The target is a multiubiquitin domain-containing protein from Bradyrhizobium, possibly a single domain of it.

Target sequence: MANDKEKEVKIVVNGTEHPVAKGTLTFDELTQIAFPGHPTDPNIVFSVTYDKAAQKPDHGSLLPGQEVEVKNHTVFDVTQTNRS

Starting nanobody, numbered sequentially along the chain: QVQLVESGGSLVQPGGSLRLSCAASGRTNSLLAAGWFRQAPGKEREFVAAIRLLTGRTNYADSAKGRFTLSRDNTKNTVYLQMNSLKPDDTAVYYCAASTKVLLSGPAENYDYWGQGTQVTVSS

All structures and binding effects described here come from computation, and none has been measured.

## Mutant 1: position 107

The substitution is P to S at position 107, in CDR3, where the proline makes no steady contact with the target. Carrying it, the binder is predicted to attach about as firmly as before, so the starting design remains the reference. The serine finds no partner either, although binder V102 gains contact with target I33. The proline's rigidity seems dispensable.

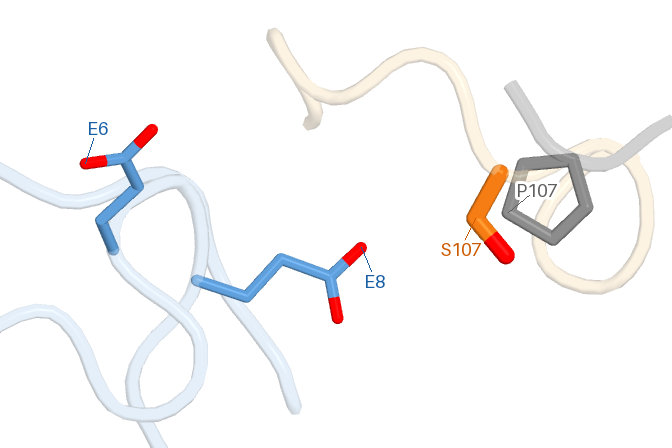
P to S at position 107 near target E6 and E8, with the old side chain gray, the new one orange and target residues blue. These views use one predicted model apiece and draw its polar contacts as dashes; a bond that most other predictions lack is treated as absent in the text.

## Mutant 2: position 30

S to I at position 30 replaces a CDR1 serine that only grazes target Q32, P36 and G37. In the model, the binder ends up binding better, and this mutant becomes the reference. The isoleucine rests against target P36, and binder R27 gains a hydrogen bond to that residue's backbone. A nonpolar side chain probably suits the proline ring better than a small hydroxyl does.

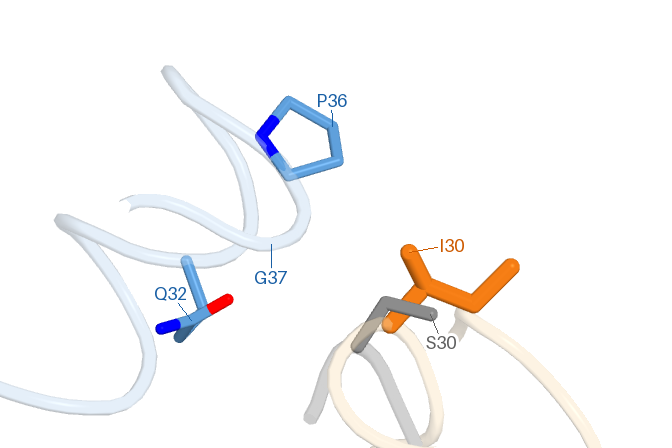
S to I at position 30, with target Q32, P36 and G37.

## Mutant 3: position 106

G to H at position 106 adds a side chain where CDR3 lightly touches target E8. With the histidine installed, the design is expected to prove an inferior binder and is set aside. The ring merely brushes target K7, and binder R27 loses its hydrogen bond to target P36. The added bulk may shift the binder while contributing little itself.

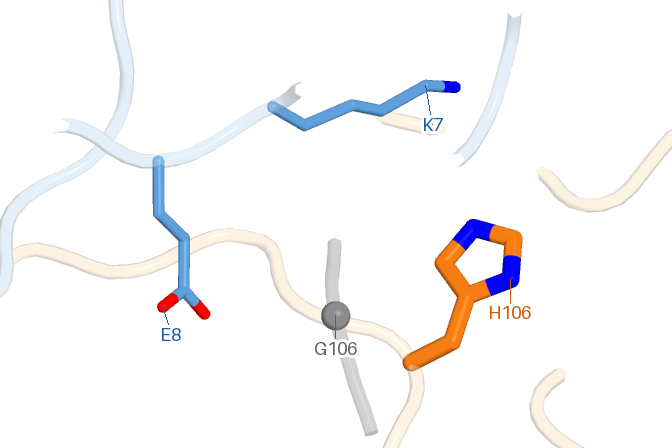
G to H at position 106, with target K7 and E8.

## Mutant 4: positions 29 and 55

This mutant pairs N to W at position 29 with T to D at position 55. In CDR1, N29 lies against target G37 and hydrogen-bonds to its backbone; in CDR2, T55 skims target T26 and E29. Carrying both, the binder is predicted to attach far less firmly, and the pair is dropped.

W29 still meets G37 but makes no hydrogen bond, and the bond from binder R27 to target P36 also goes. D55 puts a negative charge beside target E29. Both the missing bonds and the repulsion could contribute.

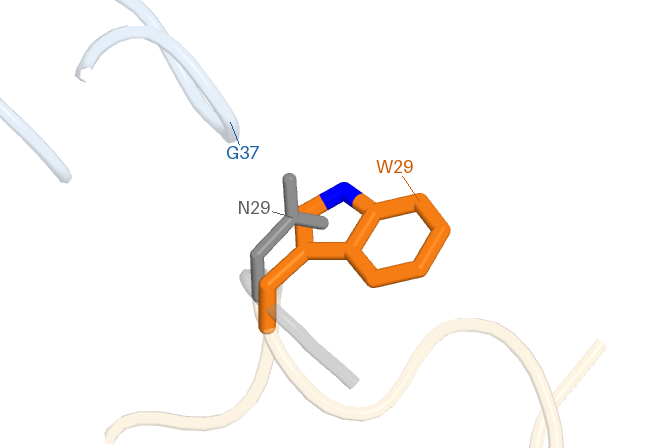
N to W at position 29, with target G37.

## Mutant 5: positions 29 and 107

N to T at position 29 comes with P to G at position 107. The asparagine bonds to the target G37 backbone, while the proline just reaches target E8. The modelled binder ends up binding worse, so neither is kept.

T29 loses the bond and only grazes target Q32 and G37, and G107 has no steady contact. New packing of binder F47 on target D4 and binder L104 on target E6 does not compensate. Threonine may be too short, though a loosened CDR3 could share the cost.

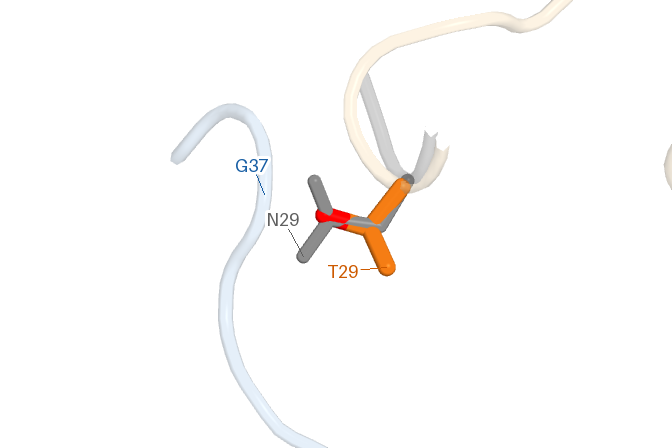
N to T at position 29, with target G37.

## Mutant 6: positions 32 and 103

The substitutions are L to V at position 32 and L to R at position 103. L32, in CDR1, sits against Q32 of a target helix, and L103, in CDR3, lightly touches target E8, P19 and A21. With both installed, the design is predicted to be a far inferior binder and is discarded. No reliable bound arrangement emerges, so there are no new contacts to read, and the two effects cannot be separated.

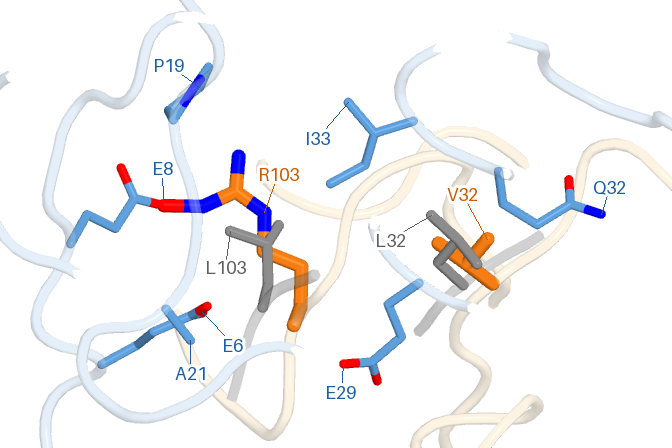
L to R at position 103 and L to V at position 32, with target residues including E8, P19, A21 and Q32.

## Mutant 7: positions 30 and 102

I to G at position 30 removes the side chain resting on target P36. Alongside it, V to F at position 102 replaces a CDR3 valine that nestles against target L25, E29 and I33 and makes a backbone-to-backbone hydrogen bond with target A21. Carrying these, the binder is expected to attach much less firmly, and the reference stands.

G30 only skims target Q32 and G37. F102 loses all the valine's contacts and just brushes target P19. Binder L104 gains target E8, but binder R27 and K101 lose target P36 and P19, respectively. The ring is probably too large for the valine's niche, although the glycine may also contribute.

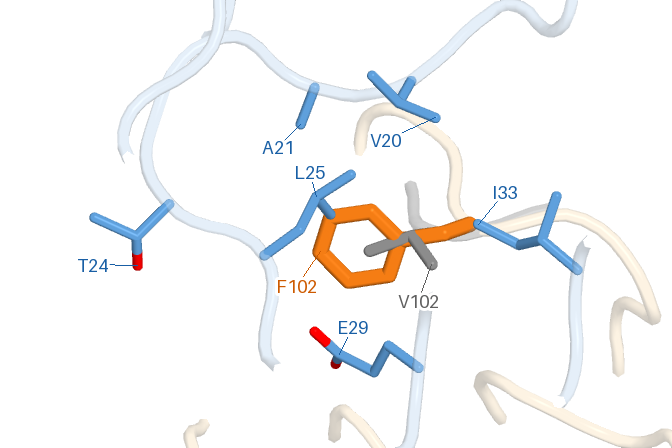
V to F at position 102, with target residues including A21, L25, E29 and I33.

## Mutant 8: position 105

S to R at position 105 lengthens a CDR3 residue that grazes target D4 and E8. The binder ends up with worse predicted binding, and the serine stays. The arginine lies along target K5, E6 and E8, with a backbone hydrogen bond to E6, yet forms no salt bridge. Binder R27 also loses its bond to target P36, so the local gain may come at the expense of fit elsewhere.

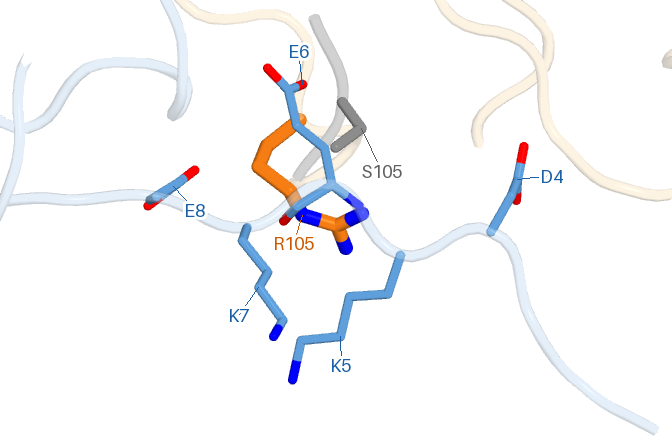
S to R at position 105, with target D4, K5, E6, K7 and E8.

## Mutant 9: position 103

L to I at position 103 moves the branch of a side chain in light contact with target E8, P19 and A21. With isoleucine installed, the design is predicted to be a superior binder and becomes the reference. Its own contacts are unchanged, but neighboring binder L104 now settles against target E6. Branching near the backbone may favor a useful loop shape, though the contacts alone do not establish that.

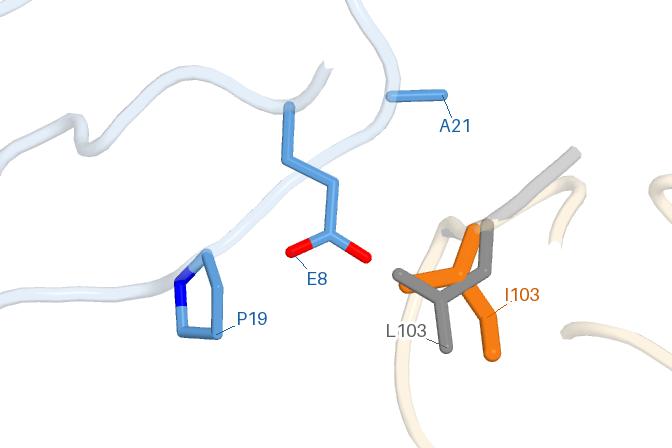
L to I at position 103, with target E8, P19 and A21.

## Mutant 10: position 32

L to F at position 32 enlarges the side chain lying against target Q32. Carrying it, the binder is computed to attach far less firmly, so the leucine is retained. The model no longer places the binder with confidence. A rigid aromatic ring plausibly cannot fit where leucine meets the helix.

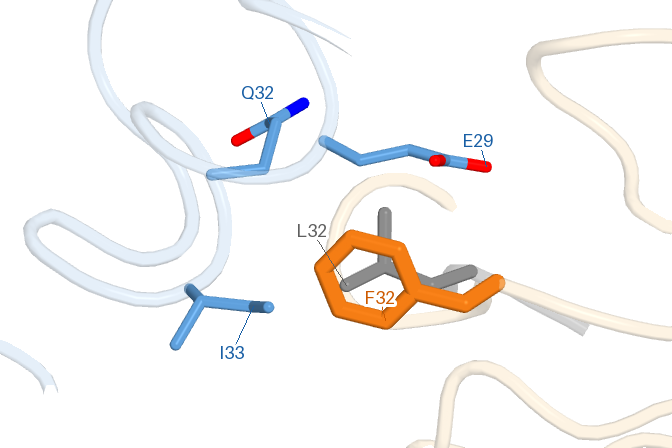
L to F at position 32, with target E29, Q32 and I33.

## Mutant 11: position 102

V to E at position 102 puts a charge in place of the valine that contacts target L25, E29 and I33 and pairs with the A21 backbone. The binder ends up binding much worse in the prediction, and the substitution is rejected. No dependable complex is found. A carboxylate would likely be costly to bury against L25 and I33, and E29 would repel it.

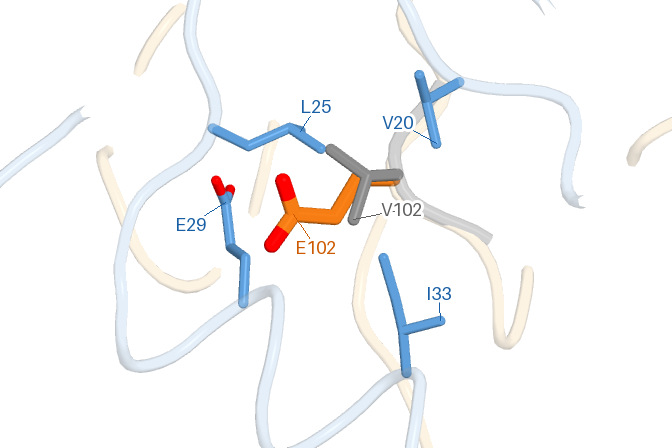
V to E at position 102, laid onto the earlier design's pose, with target V20, L25, E29 and I33.

## Mutant 12: position 59

N to R at position 59 replaces a CDR2 asparagine that rests on target E6. With arginine installed, the design is expected to be a roughly equivalent binder, leaving the reference unchanged. R59 lies against target D4 and forms a salt bridge with it, but neither it nor binder L104 now packs against E6. The gain and the losses appear to cancel.

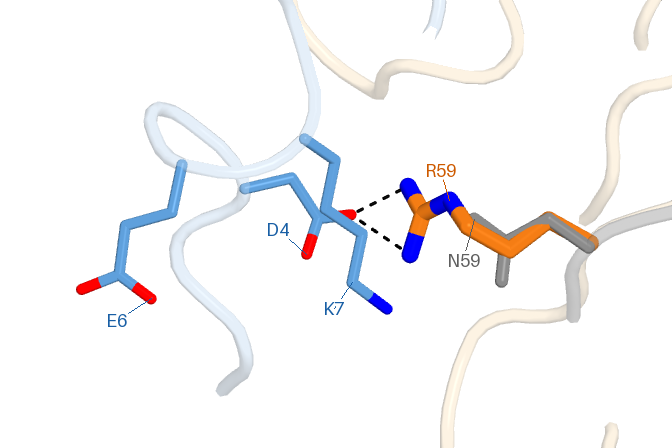
N to R at position 59, with target D4, E6 and K7.

## Mutant 13: positions 32 and 52

L to F at position 32, opposite target Q32, is combined with R to H at position 52. In CDR2, R52 forms a salt bridge with target E29 and a hydrogen bond to the target T24 backbone. Carrying both, the binder is predicted to attach far less firmly, and neither is adopted.

No trustworthy placement results. Histidine is shorter than arginine and mostly uncharged, but F32 alone already has this effect, so the cost of losing R52 remains unknown.

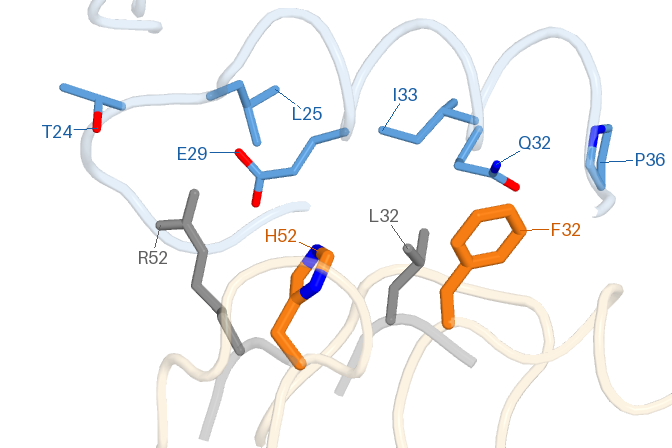
R to H at position 52 and L to F at position 32, with target residues including T24, E29 and Q32.

## Mutant 14: position 30

I to P at position 30 replaces an isoleucine that, in the current reference, only lightly touches target P36 and G37. The modelled binder ends up binding worse, so isoleucine stays. The proline presses against target Q32 and G37, but binder N29 loses its hydrogen bond to G37 and binder L104 leaves target E6. Proline's constrained backbone probably pulls its neighbor out of bonding position.

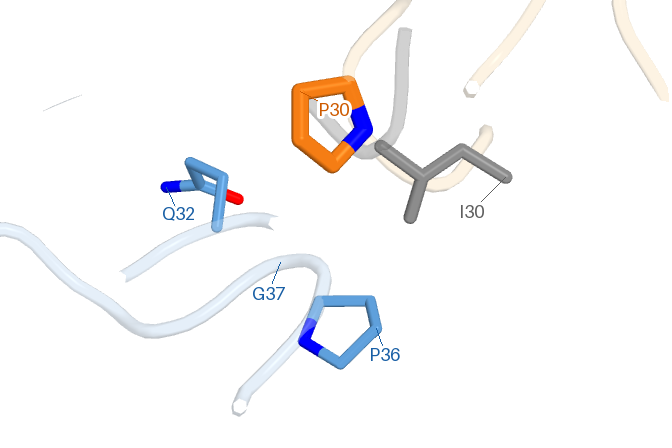
I to P at position 30, with target Q32, P36 and G37.

## Mutant 15: positions 107 and 110

P to N at position 107 comes with N to Y at position 110, both in CDR3. The proline has no steady contact, while N110 hydrogen-bonds to target E8. With both installed, the design is predicted to prove a superior binder and becomes the reference.

N107 just reaches target D4, and Y110 trades the hydrogen bond for packing against target E8 and P19. An aromatic ring covering these strand residues is a plausible source of the gain, but neither substitution is tested alone.

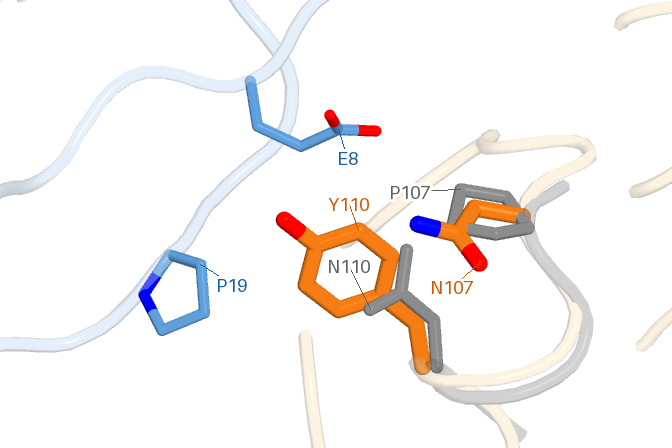
N to Y at position 110 and P to N at position 107, with target E8 and P19.

## Mutant 16: position 105

S to T at position 105 adds a methyl group to a serine that now hydrogen-bonds to target E8. Carrying it, the binder is expected to attach about as firmly, and the reference is unchanged. Threonine keeps the bond and adds packing on E8. Either small hydroxyl side chain seems adequate here.

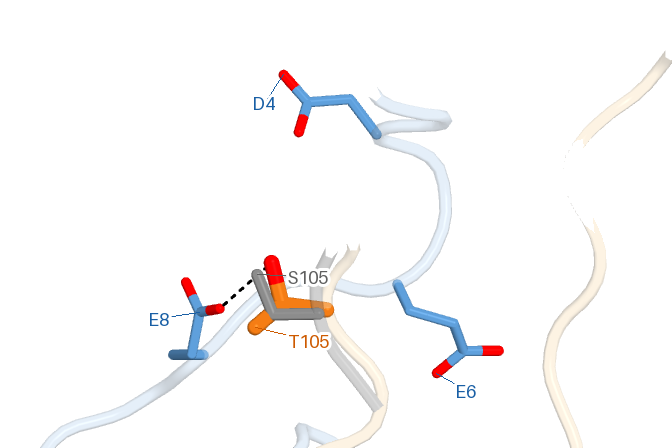
S to T at position 105, with target D4, E6 and E8.

## Mutant 17: position 106

G to E at position 106 replaces a glycine whose backbone now hydrogen-bonds to target D4. In the model, the binder ends up binding about as well as before, and glycine stays. The glutamate only skims target K5. The backbone bond disappears, as do the bond from binder N59 to D4 and the packing of binder L104 on target E6. The contacts do not explain why these losses cost so little.

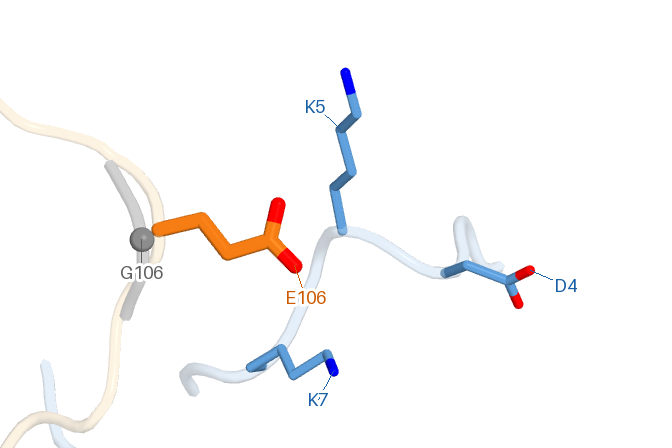
G to E at position 106, with target D4, K5 and K7.

## Mutant 18: position 103

I to V at position 103 shortens a side chain that now sits against target V20. With valine installed, the design is predicted to be an equivalent binder, and isoleucine is retained. Valine makes only glancing contact with target E8, P19, V20 and A21. Both residues branch next to the backbone, which supports the idea that shape matters more here than reach.

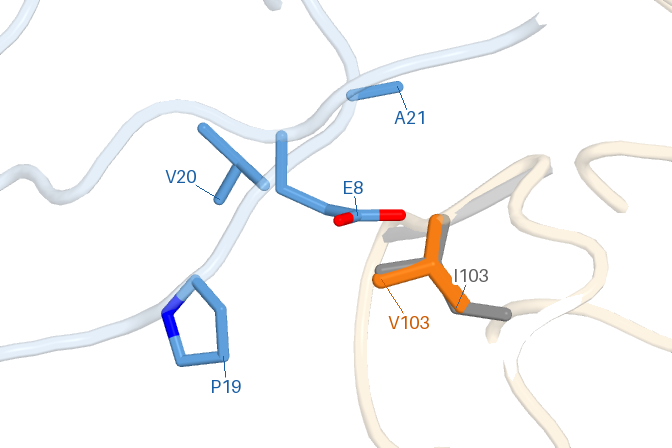
I to V at position 103, with target E8, P19, V20 and A21.

## Mutant 19: position 29

N to Y at position 29 replaces the asparagine that lies against target G37 and bonds to its backbone. Carrying it, the binder is predicted to attach less firmly, so asparagine stays. Tyrosine keeps the packing but loses the hydrogen bond, and binder N59 loses its bond to target D4. Tryptophan and threonine also lack the G37 bond, suggesting that asparagine's short amide is what suits this loop.

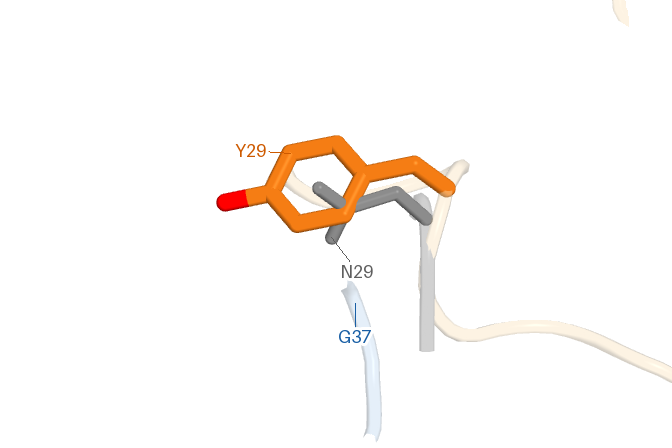
N to Y at position 29, with target G37.

## What the target favors

The best design is mutant 15, with a confidently modelled interface and predicted binding far better than the start. It carries S to I at position 30, L to I at position 103, P to N at position 107 and N to Y at position 110.

Final sequence: QVQLVESGGSLVQPGGSLRLSCAASGRTNILLAAGWFRQAPGKEREFVAAIRLLTGRTNYADSAKGRFTLSRDNTKNTVYLQMNSLKPDDTAVYYCAASTKVILSGNAEYYDYWGQGTQVTVSS

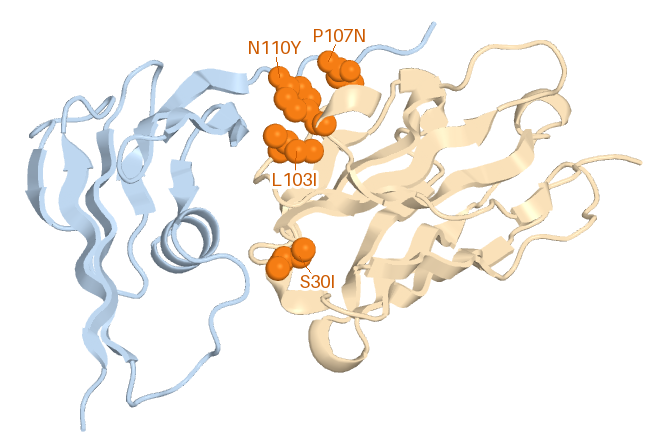
The whole final complex, with the target pale blue, the binder pale orange and the side chains that differ from the start as orange spheres.

The predictions favor a close aliphatic fit against the target's helical face: binder V102 against target L25, E29 and I33, with its backbone paired to A21, and binder L32 against target Q32. Binder R52 and L54 also meet target E29, though neither is tested alone. At the target's P36 and G37 loop, the preference is for a hydrogen-bonding asparagine at binder position 29 and a nonpolar isoleucine at 30.

Along the target's strands, the predictions favor isoleucine or valine at binder position 103, serine or threonine at 105 facing target E8, and tyrosine at 110 over target E8 and P19, the last tested only together with N107. Binder positions 59 and 107 appear more tolerant, and 106 accepts glutamate, although histidine fares worse in an earlier reference.

The changes to avoid, by prediction, are an aromatic ring at binder position 32, an acid or probably a ring at 102, proline at 30 and loss of the amide at 29. An acid at 55, beside target E29, is also suspect. Acidic target residues are not reason enough to add arginine, which brings no predicted gain at 59 and weakens predicted binding at 105.